# Sequence variants of a nanobody designed against a PilT domain protein

The target is a PilT protein domain protein from Methanomicrobia.

Target sequence: MILLDTSCLIDFFRGSPEAYSCIKGRSYAVTAISCHEILAGVKRTKAKREEEFFRDFFKEVIVLEYTIEAAEESSSVSASLAALGKPVNALDILIAGTAISEGIRDIHISQFKGSGLKNCIHF

Starting nanobody, numbered sequentially along the chain: EVQLVESGGGLVQPGGSLRLSCAASGFTVRYHFMSWVRQAPGKGLEWVSYIAPISGGTNYADSVKGRFTISRDNSKNTLYLQMNSLRAEDTASYYCARDGFFSLDFVVWGQGTLVTVSS

Computed backbone of the complex, before any changes:
Amino acid sequence: MILLDTSCLIDFFRGSPEAYSCIKGRSYAVTAISCHEILAGVKRTKAKREEEFFRDFFKEVIVLEYTIEAAEESSSVSASLAALGKPVNALDILIAGTAISEGIRDIHISQFKGSGLKNCIHF
Amino acid sequence: EVQLVESGGGLVQPGGSLRLSCAASGFTVRYHFMSWVRQAPGKGLEWVSYIAPISGGTNYADSVKGRFTISRDNSKNTLYLQMNSLRAEDTASYYCARDGFFSLDFVVWGQGTLVTVSS
Repeated sequence: MILLDTSCLIDFFRGSPEAYSCIKGRSYAVTAISCHEILAGVKRTKAKREEEFFRDFFKEVIVLEYTIEAAEESSSVSASLAALGKPVNALDILIAGTAISEGIRDIHISQFKGSGLKNCIHF
Repeated sequence: EVQLVESGGGLVQPGGSLRLSCAASGFTVRYHFMSWVRQAPGKGLEWVSYIAPISGGTNYADSVKGRFTISRDNSKNTLYLQMNSLRAEDTASYYCARDGFFSLDFVVWGQGTLVTVSS
């Protein structure tokens, strides 16, 4: 099972050939954090048809919760990256912690331009 | 009842054009990945093109890129394939299909429409 970040999911629905070939026919999950990011975007633009579409989509896929166990893992990741002086998007850290807490080693972050799964960042 | 019905196939000379139509009922084409797939006589299925839900982003097999255009008319709930500069190699039965979100399964198939490219 592969955990998709928000950018990968957006690229997929935009019809990116790289995202489509990476995701299609695979078992995958998303996080509630990605649900938040997508739904906030469609609510901000008042795109009611798109909002209904994504609500239905999220009913059809595995959506992982951000639990206290995920918070323990993401806080450790955050502290380690801070010690290394590496800036990382806060929501990506929460997604990584969710993956680690679920025992998921494969996390796909959107760097799909001209590449497939081989260029995804795994934890 | 969910259905896809293809039409517009026929006999055409090399270099000619055809437009295939796929009328959908029982669901809204805008909210699904929709594909065209073809099967040449005696061969397996070959994916031709898709159009993404919502955005309408498209992709094409290399063999048809620049010659074929997938589109949809949301008011008619209909998928199209405009085929230009047709070649003998494009001779096939053409099917429209609705993709699933979770797998390579084409969830719904049409009956197909035959395109013959011949001198």

All structures described here, and every gain, loss or lack of change, are computed estimates rather than measurements.

(1) With F102L and D105N in CDR3, the nanobody is a poorer predicted binder than the starting sequence. Binder Phe102 originally rests against target Glu60 and Val61, while binder Asp105 only grazes target Lys24. The variant cannot be placed reliably on the target, so no new contacts are available to explain the decline.

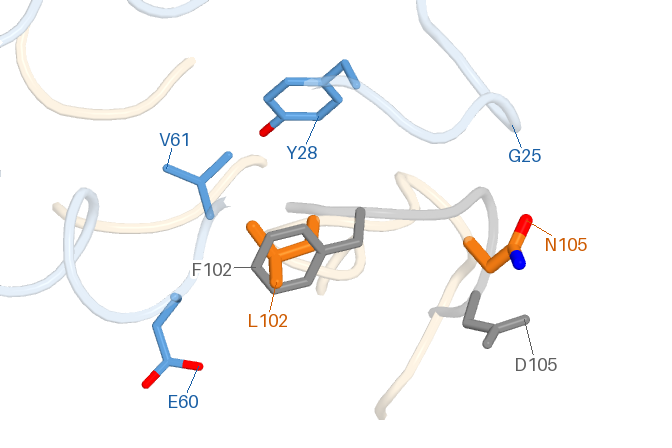
F102L and D105N beside target Gly25, Tyr28, Glu60 and Val61, with old side chains gray, new ones orange and target residues blue. These views use one predicted model apiece and draw its polar contacts as dashes; the text follows the consensus of the predictions, so the two can differ.

(2) I54L, F101L and F102L leave the prediction essentially unchanged. Binder Leu54 keeps the isoleucine's contacts with target Glu50 and Phe53 and adds Phe54. Binder position 101 exchanges target Phe53, Phe57 and a hydrogen bond to Tyr28 for Phe13, while position 102 shifts to target Tyr28. Binder Ser55 and Leu104 lose contacts, so gains and losses may cancel. The starting nanobody remains the parent sequence, on which the next edits are made.

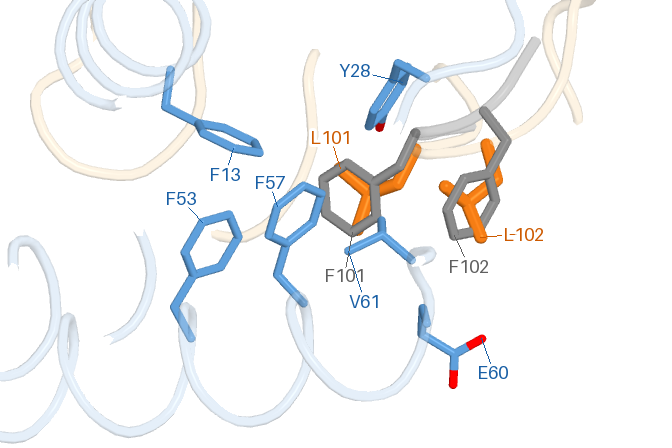
F101L and F102L with target Phe13, Tyr28, Phe53, Phe57, Glu60 and Val61.

(3) R30D with I54L comes out ahead in the prediction and becomes the parent sequence. In CDR1, Arg30 made only marginal contact with target Arg49 and Glu50, whereas Asp30 forms a salt bridge with that arginine. Binder Tyr31 gains a hydrogen bond to target Glu52, and binder Leu54 meets the same residues as the isoleucine. Replacing a like charge with an opposite one plausibly helps, although the edits are not tested separately.

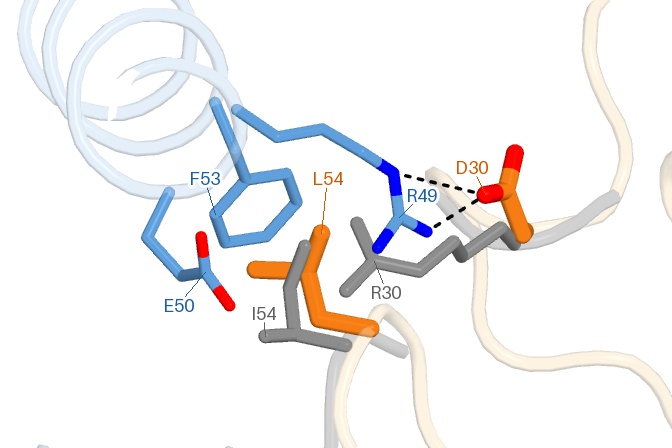
R30D and I54L beside target Arg49, Glu50 and Phe53.

(4) The modelled interface deteriorates sharply with F33K and F101Y. In the parent sequence, binder Phe33 lies against target Phe12, Phe13 and Tyr20, and binder Phe101 against target Phe13, Phe53, Phe57 and Glu60. No dependable arrangement emerges for the variant. Burying a charge and a hydroxyl against this largely aromatic surface is probably costly, since both must give up contact with water.

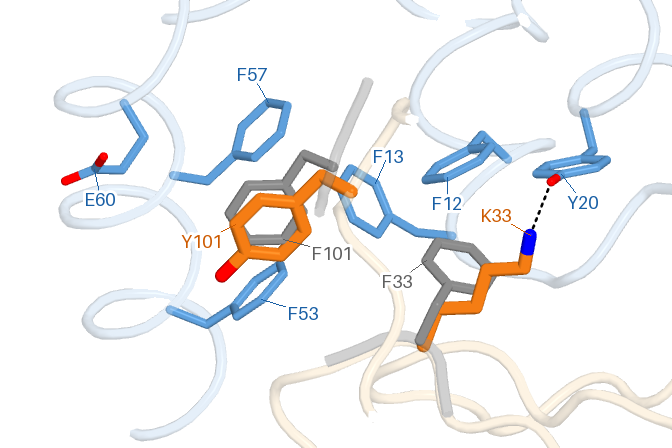
F33K and F101Y with target Phe12, Phe13, Tyr20, Phe53, Phe57 and Glu60.

(5) F102L, S103N and D105N come out level with the parent sequence in the prediction and are not kept. Binder Phe102 contacted target Tyr28 and Val61, whereas the leucine only brushes target Glu60. Neither new asparagine holds a steady contact. Two of these edits were unfavorable together in variant 1, suggesting that their effect depends on the surrounding sequence.

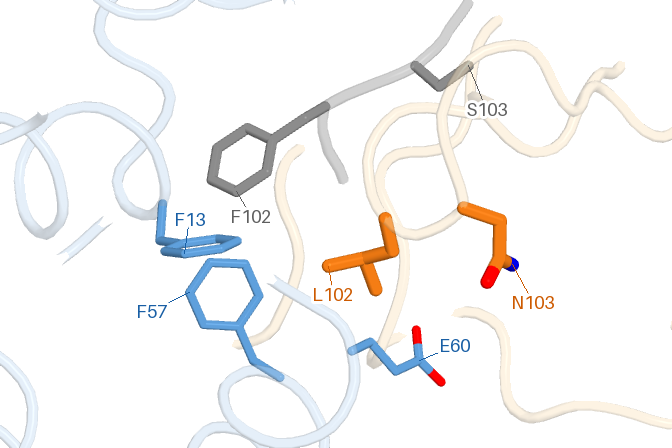
F102L and S103N near target Phe13, Phe57 and Glu60, with the old binder superimposed on the new pose.

(6) Y50S, G100A and L104N give a much poorer predicted binder. In CDR2 of the parent sequence, Tyr50 hydrogen-bonds to the backbone of target Gly15 and covers both that residue and target Tyr20. Binder Leu104 lies against target Lys24 and Gly25, and binder Gly100 just reaches the lysine. The variant has no reliable placement, possibly because two substantial packing side chains become polar ones.

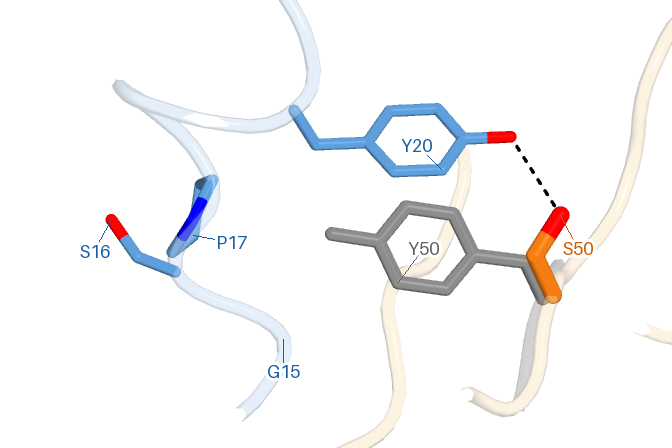
Y50S beside target Gly15, Ser16, Pro17 and Tyr20.

(7) With D99A, F102L and S103N, the modelled interface improves, and all three edits are carried forward. Binder Ala99 gives up the aspartate's hydrogen bond to target Tyr20 and salt bridge with Lys24. However, binder Asn103 forms a backbone-to-backbone hydrogen bond with target Gly25, and binder Leu104 gains contact with target Tyr20 and a backbone hydrogen bond to Lys24. Binder Leu102 retains target Val61. Variant 5 shared two of these edits but kept Asp99 and changed Asp105, so removing Asp99 may help CDR3 settle against the target.

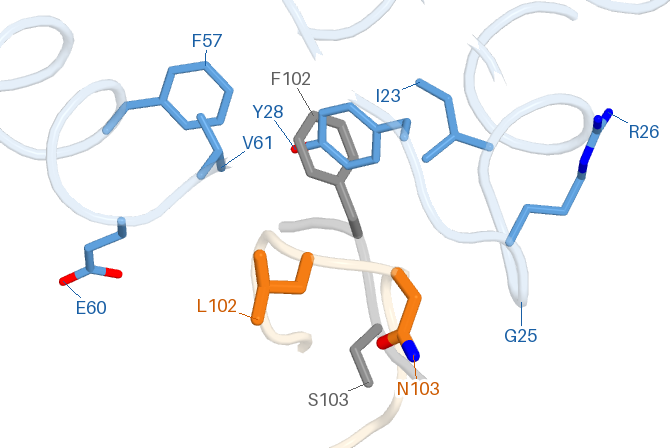
F102L and S103N with target Ile23, Gly25, Arg26, Tyr28 and Val61.

(8) Y50F and G57K fall far behind in the prediction. Binder Phe50 still meets target Tyr20 but, lacking the hydroxyl, loses the hydrogen bond to target Gly15, along with the packing there. Binder Lys57 leans on target Arg14 and Gly15, which the glycine scarcely reached, and binder Phe101 loses target Phe13. The missing hydroxyl is a likely cause, though the lysine may contribute.

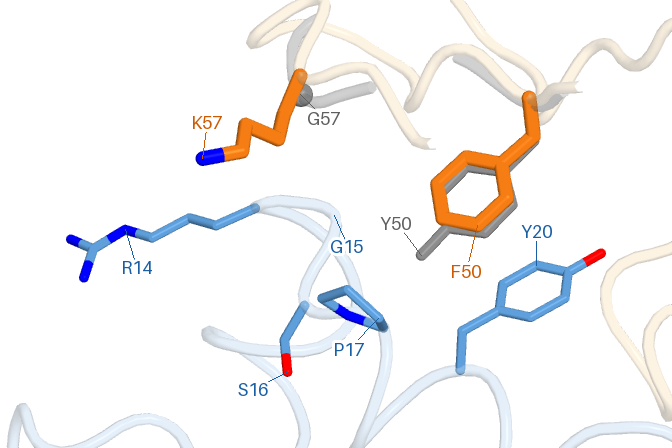
Y50F and G57K beside target Arg14, Gly15, Ser16, Pro17 and Tyr20.

(9) The variant carrying D30E, Y50V and F101Y is a far poorer predicted binder. Binder Glu30 preserves the salt bridge, but Val50 keeps only target Tyr20. Binder Tyr101 retains target Phe57 and the bond to Tyr28, while trading target Phe13 and Phe53 for Glu60. Binder Tyr31, Phe33 and Leu104 each lose an interaction, and a new contact between binder Trp47 and target Tyr20 apparently cannot compensate.

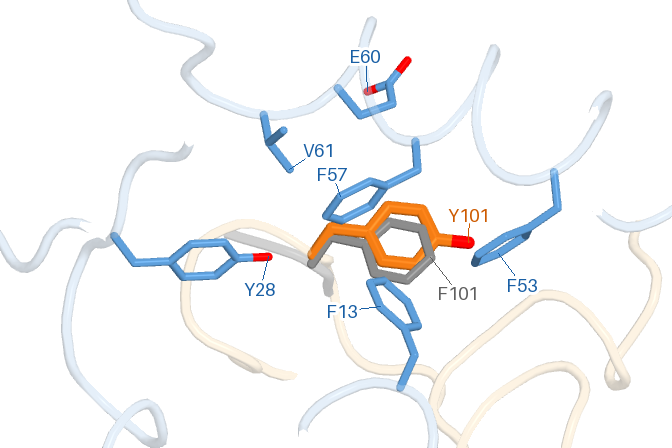
F101Y among target Phe13, Tyr28, Phe53, Phe57, Glu60 and Val61.

(10) D30Y and F33V make the modelled interface deteriorate markedly. Binder Tyr30 cannot form the salt bridge to target Arg49, and the small binder Val33 reaches target Phe12 but no longer Phe13 or Tyr20. Binder Tyr31, Phe101 and Leu102 also lose interactions, although Leu54 gains target Phe54. Both lost charge pairing and reduced aromatic packing could be responsible.

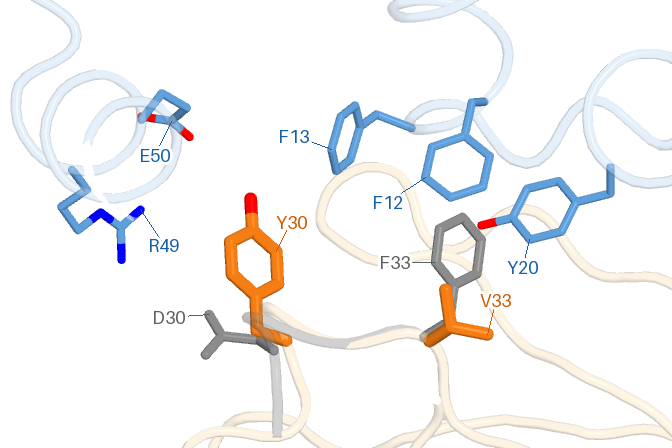
D30Y and F33V with target Phe12, Phe13, Tyr20, Arg49 and Glu50.

(11) F101H with L102S comes out far behind in the prediction. In the parent sequence, binder Phe101 sits against target Phe13, Phe53 and Phe57, and binder Leu102 against target Val61. The variant's position is uncertain, but histidine and serine are more polar and presumably suit this hydrophobic patch poorly.

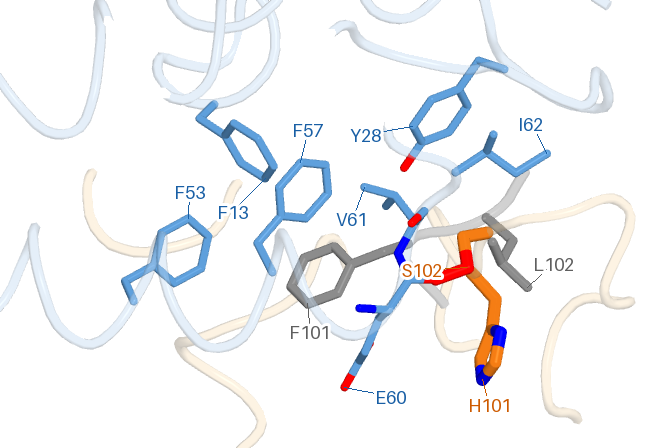
F101H and L102S near target Phe13, Phe53, Phe57, Val61 and Ile62.

(12) Y50I, L54V and L104I yield a much poorer predicted binder. No trustworthy complex is obtained. Isoleucine cannot reproduce the hydrogen bond from binder Tyr50 to target Gly15. Side chains that branch next to the backbone may also fit less well where binder Leu54 met target Glu50 and Phe53, and where binder Leu104 met target Phe12, Tyr20, Ile23 and Lys24.

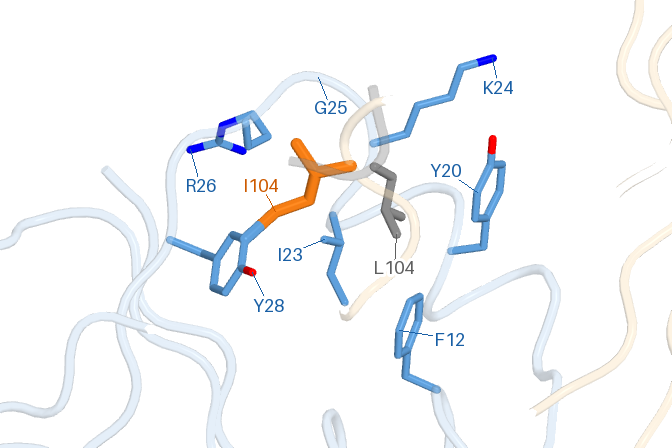
L104I among target Phe12, Tyr20, Ile23 and Lys24.

(13) Under D30R, L102F and D105N, the modelled interface deteriorates greatly. Binder Arg30 replaces the salt bridge with a glancing, probably repulsive, approach to target Arg49. Binder position 102 moves from target Val61 to Ser27 and Ile62, and binder Asn105 hardly reaches target Gly25. Binder Tyr31 and Ser55 lose their hydrogen bonds, while Leu54 adds target Phe54.

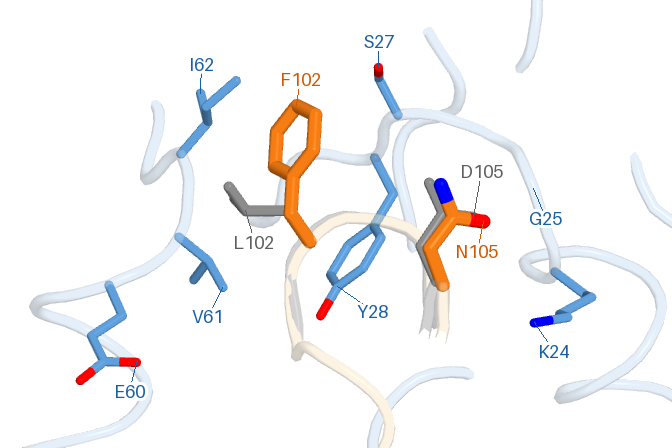
L102F and D105N with target Gly25, Ser27, Val61 and Ile62.

(14) G100S and F101L produce a better predicted binder, which becomes the parent sequence. Binder Leu101 keeps the backbone hydrogen bond to target Tyr28 and the contacts with Phe53 and Phe57, but not Phe13. Binder position 100 has no stable target contact before or after, and Leu104 loses its hydrogen bond to target Lys24. These contacts do not explain the gain.

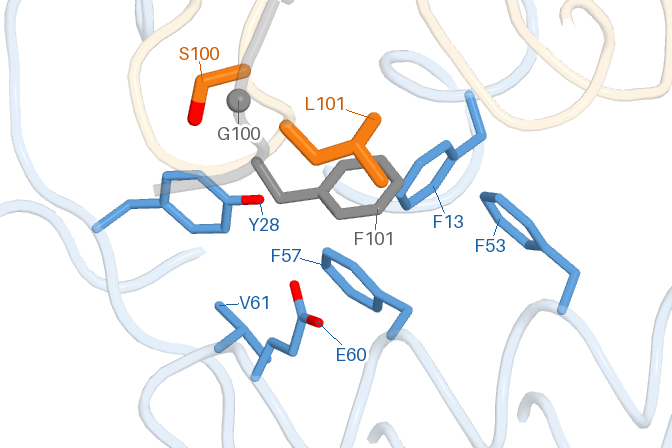
G100S and F101L with target Phe13, Tyr28, Phe53 and Phe57.

(15) L54M and L102V make no appreciable difference to the prediction, and the parent sequence stays. The longer binder Met54 adds target Arg49 to Glu50 and Phe53, while the shorter binder Val102 only skims target Val61 and nearby residues. Binder Leu104 regains its bond to target Lys24. These small changes may offset one another.

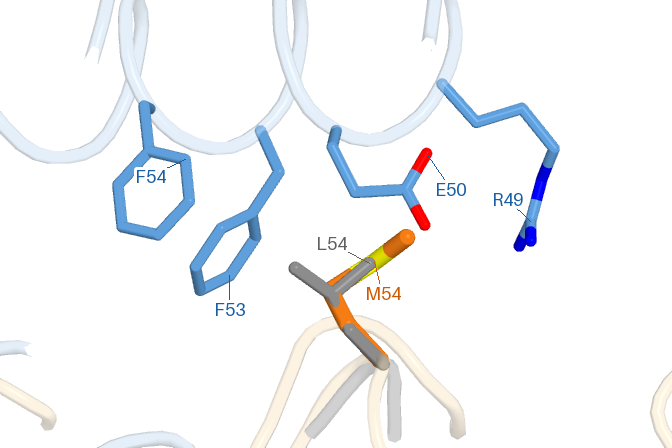
L54M beside target Arg49, Glu50, Phe53 and Phe54.

(16) Y31M, Y50M and L102R put the variant far behind in the prediction. Binder Met31 still contacts target Phe53, and binder Arg102 moves from target Val61 to Ile62. Binder Met50 preserves packing against target Gly15 and Tyr20 but lacks the hydrogen bond. Packing alone may therefore be insufficient at position 50, although the other edits could share the cost.

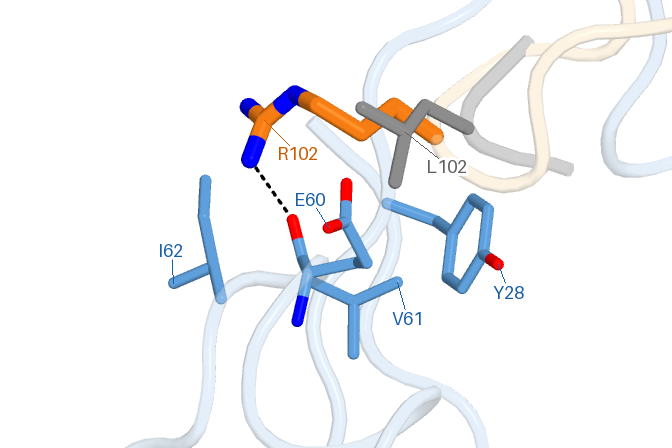
L102R near target Tyr28, Glu60, Val61 and Ile62.

(17) F33W, S55N and L101V give a comparable predicted binder and are not retained. Binder Trp33 adds target Phe13 and Gly15 to Phe12 and Tyr20. Binder Asn55 loses the serine's hydrogen bond to the target Phe13 backbone, perhaps balanced by a new backbone bond between binder Gly57 and target Arg14. Binder Val101 exchanges target Phe53 for Phe13 while keeping Phe57 and the bond to Tyr28.

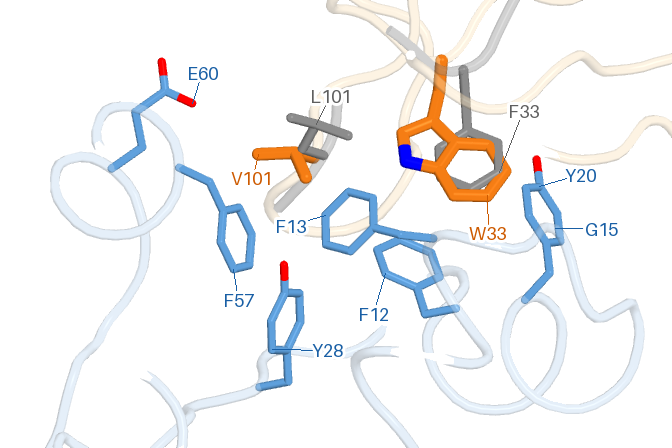
F33W and L101V with target Phe12, Phe13, Gly15, Tyr20, Tyr28 and Phe57.

(18) The modelled interface holds steady with H32Y, D105N and F106Y, and the parent sequence is kept. None of the three original binder residues contacts the target consistently, nor does Tyr32. Binder Asn105 grazes target Gly25, binder Tyr106 grazes target Tyr20 and Lys24, and binder Leu104 recovers its backbone hydrogen bond. The edited positions appear peripheral.

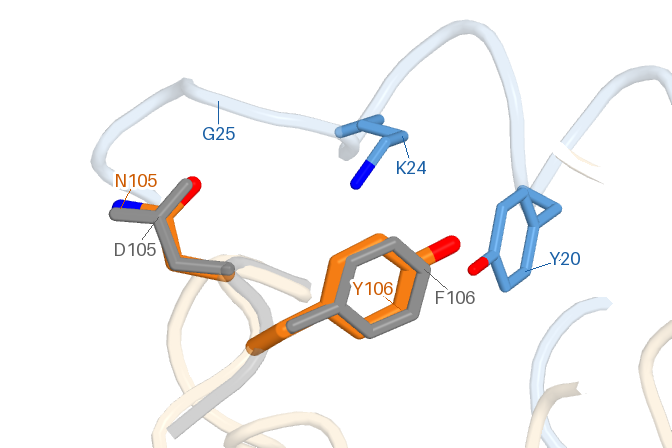
D105N and F106Y beside target Tyr20, Lys24 and Gly25.

The best design is variant 14, which carries R30D, I54L, D99A, G100S, F101L, F102L and S103N. It is a far better predicted binder than the starting nanobody, and its interface is modelled with confidence.

Final sequence: EVQLVESGGGLVQPGGSLRLSCAASGFTVDYHFMSWVRQAPGKGLEWVSYIAPLSGGTNYADSVKGRFTISRDNSKNTLYLQMNSLRAEDTASYYCARASLLNLDFVVWGQGTLVTVSS

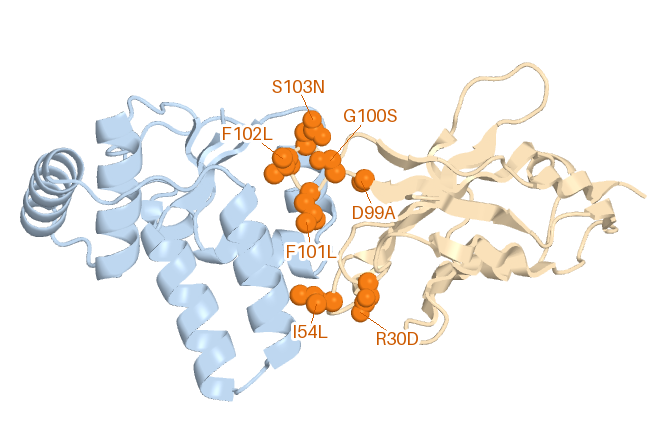
The final complex, with the target pale blue, the binder pale orange and side chains that differ from the start as orange spheres.

The predictions favor a binder that covers the target's aromatic surface with hydrophobic side chains and hydrogen-bonds to the adjoining backbone. Because every variant combines edits, preferences at single positions are inferred. Binder position 33 suits a large aromatic residue against target Phe12 and Tyr20. Position 50 favors tyrosine, whose hydroxyl can bond to target Gly15. In CDR3, leucine suits position 101 against target Phe53 and Phe57, position 102 against target Val61, and position 104 against target Phe12, Tyr20 and Ile23. Binder Tyr31, Pro53 and Leu54 surround target Phe53, while binder Ser55 and the backbone of Asn103 bond to the target's main chain. Aspartate at binder position 30 complements target Arg49, whereas the salt bridge from position 99 appears dispensable.

The predictions argue against replacing binder Tyr50, removing the negative charge at position 30, shrinking or charging position 33, and placing polar or charged side chains at positions 101, 102 and 104.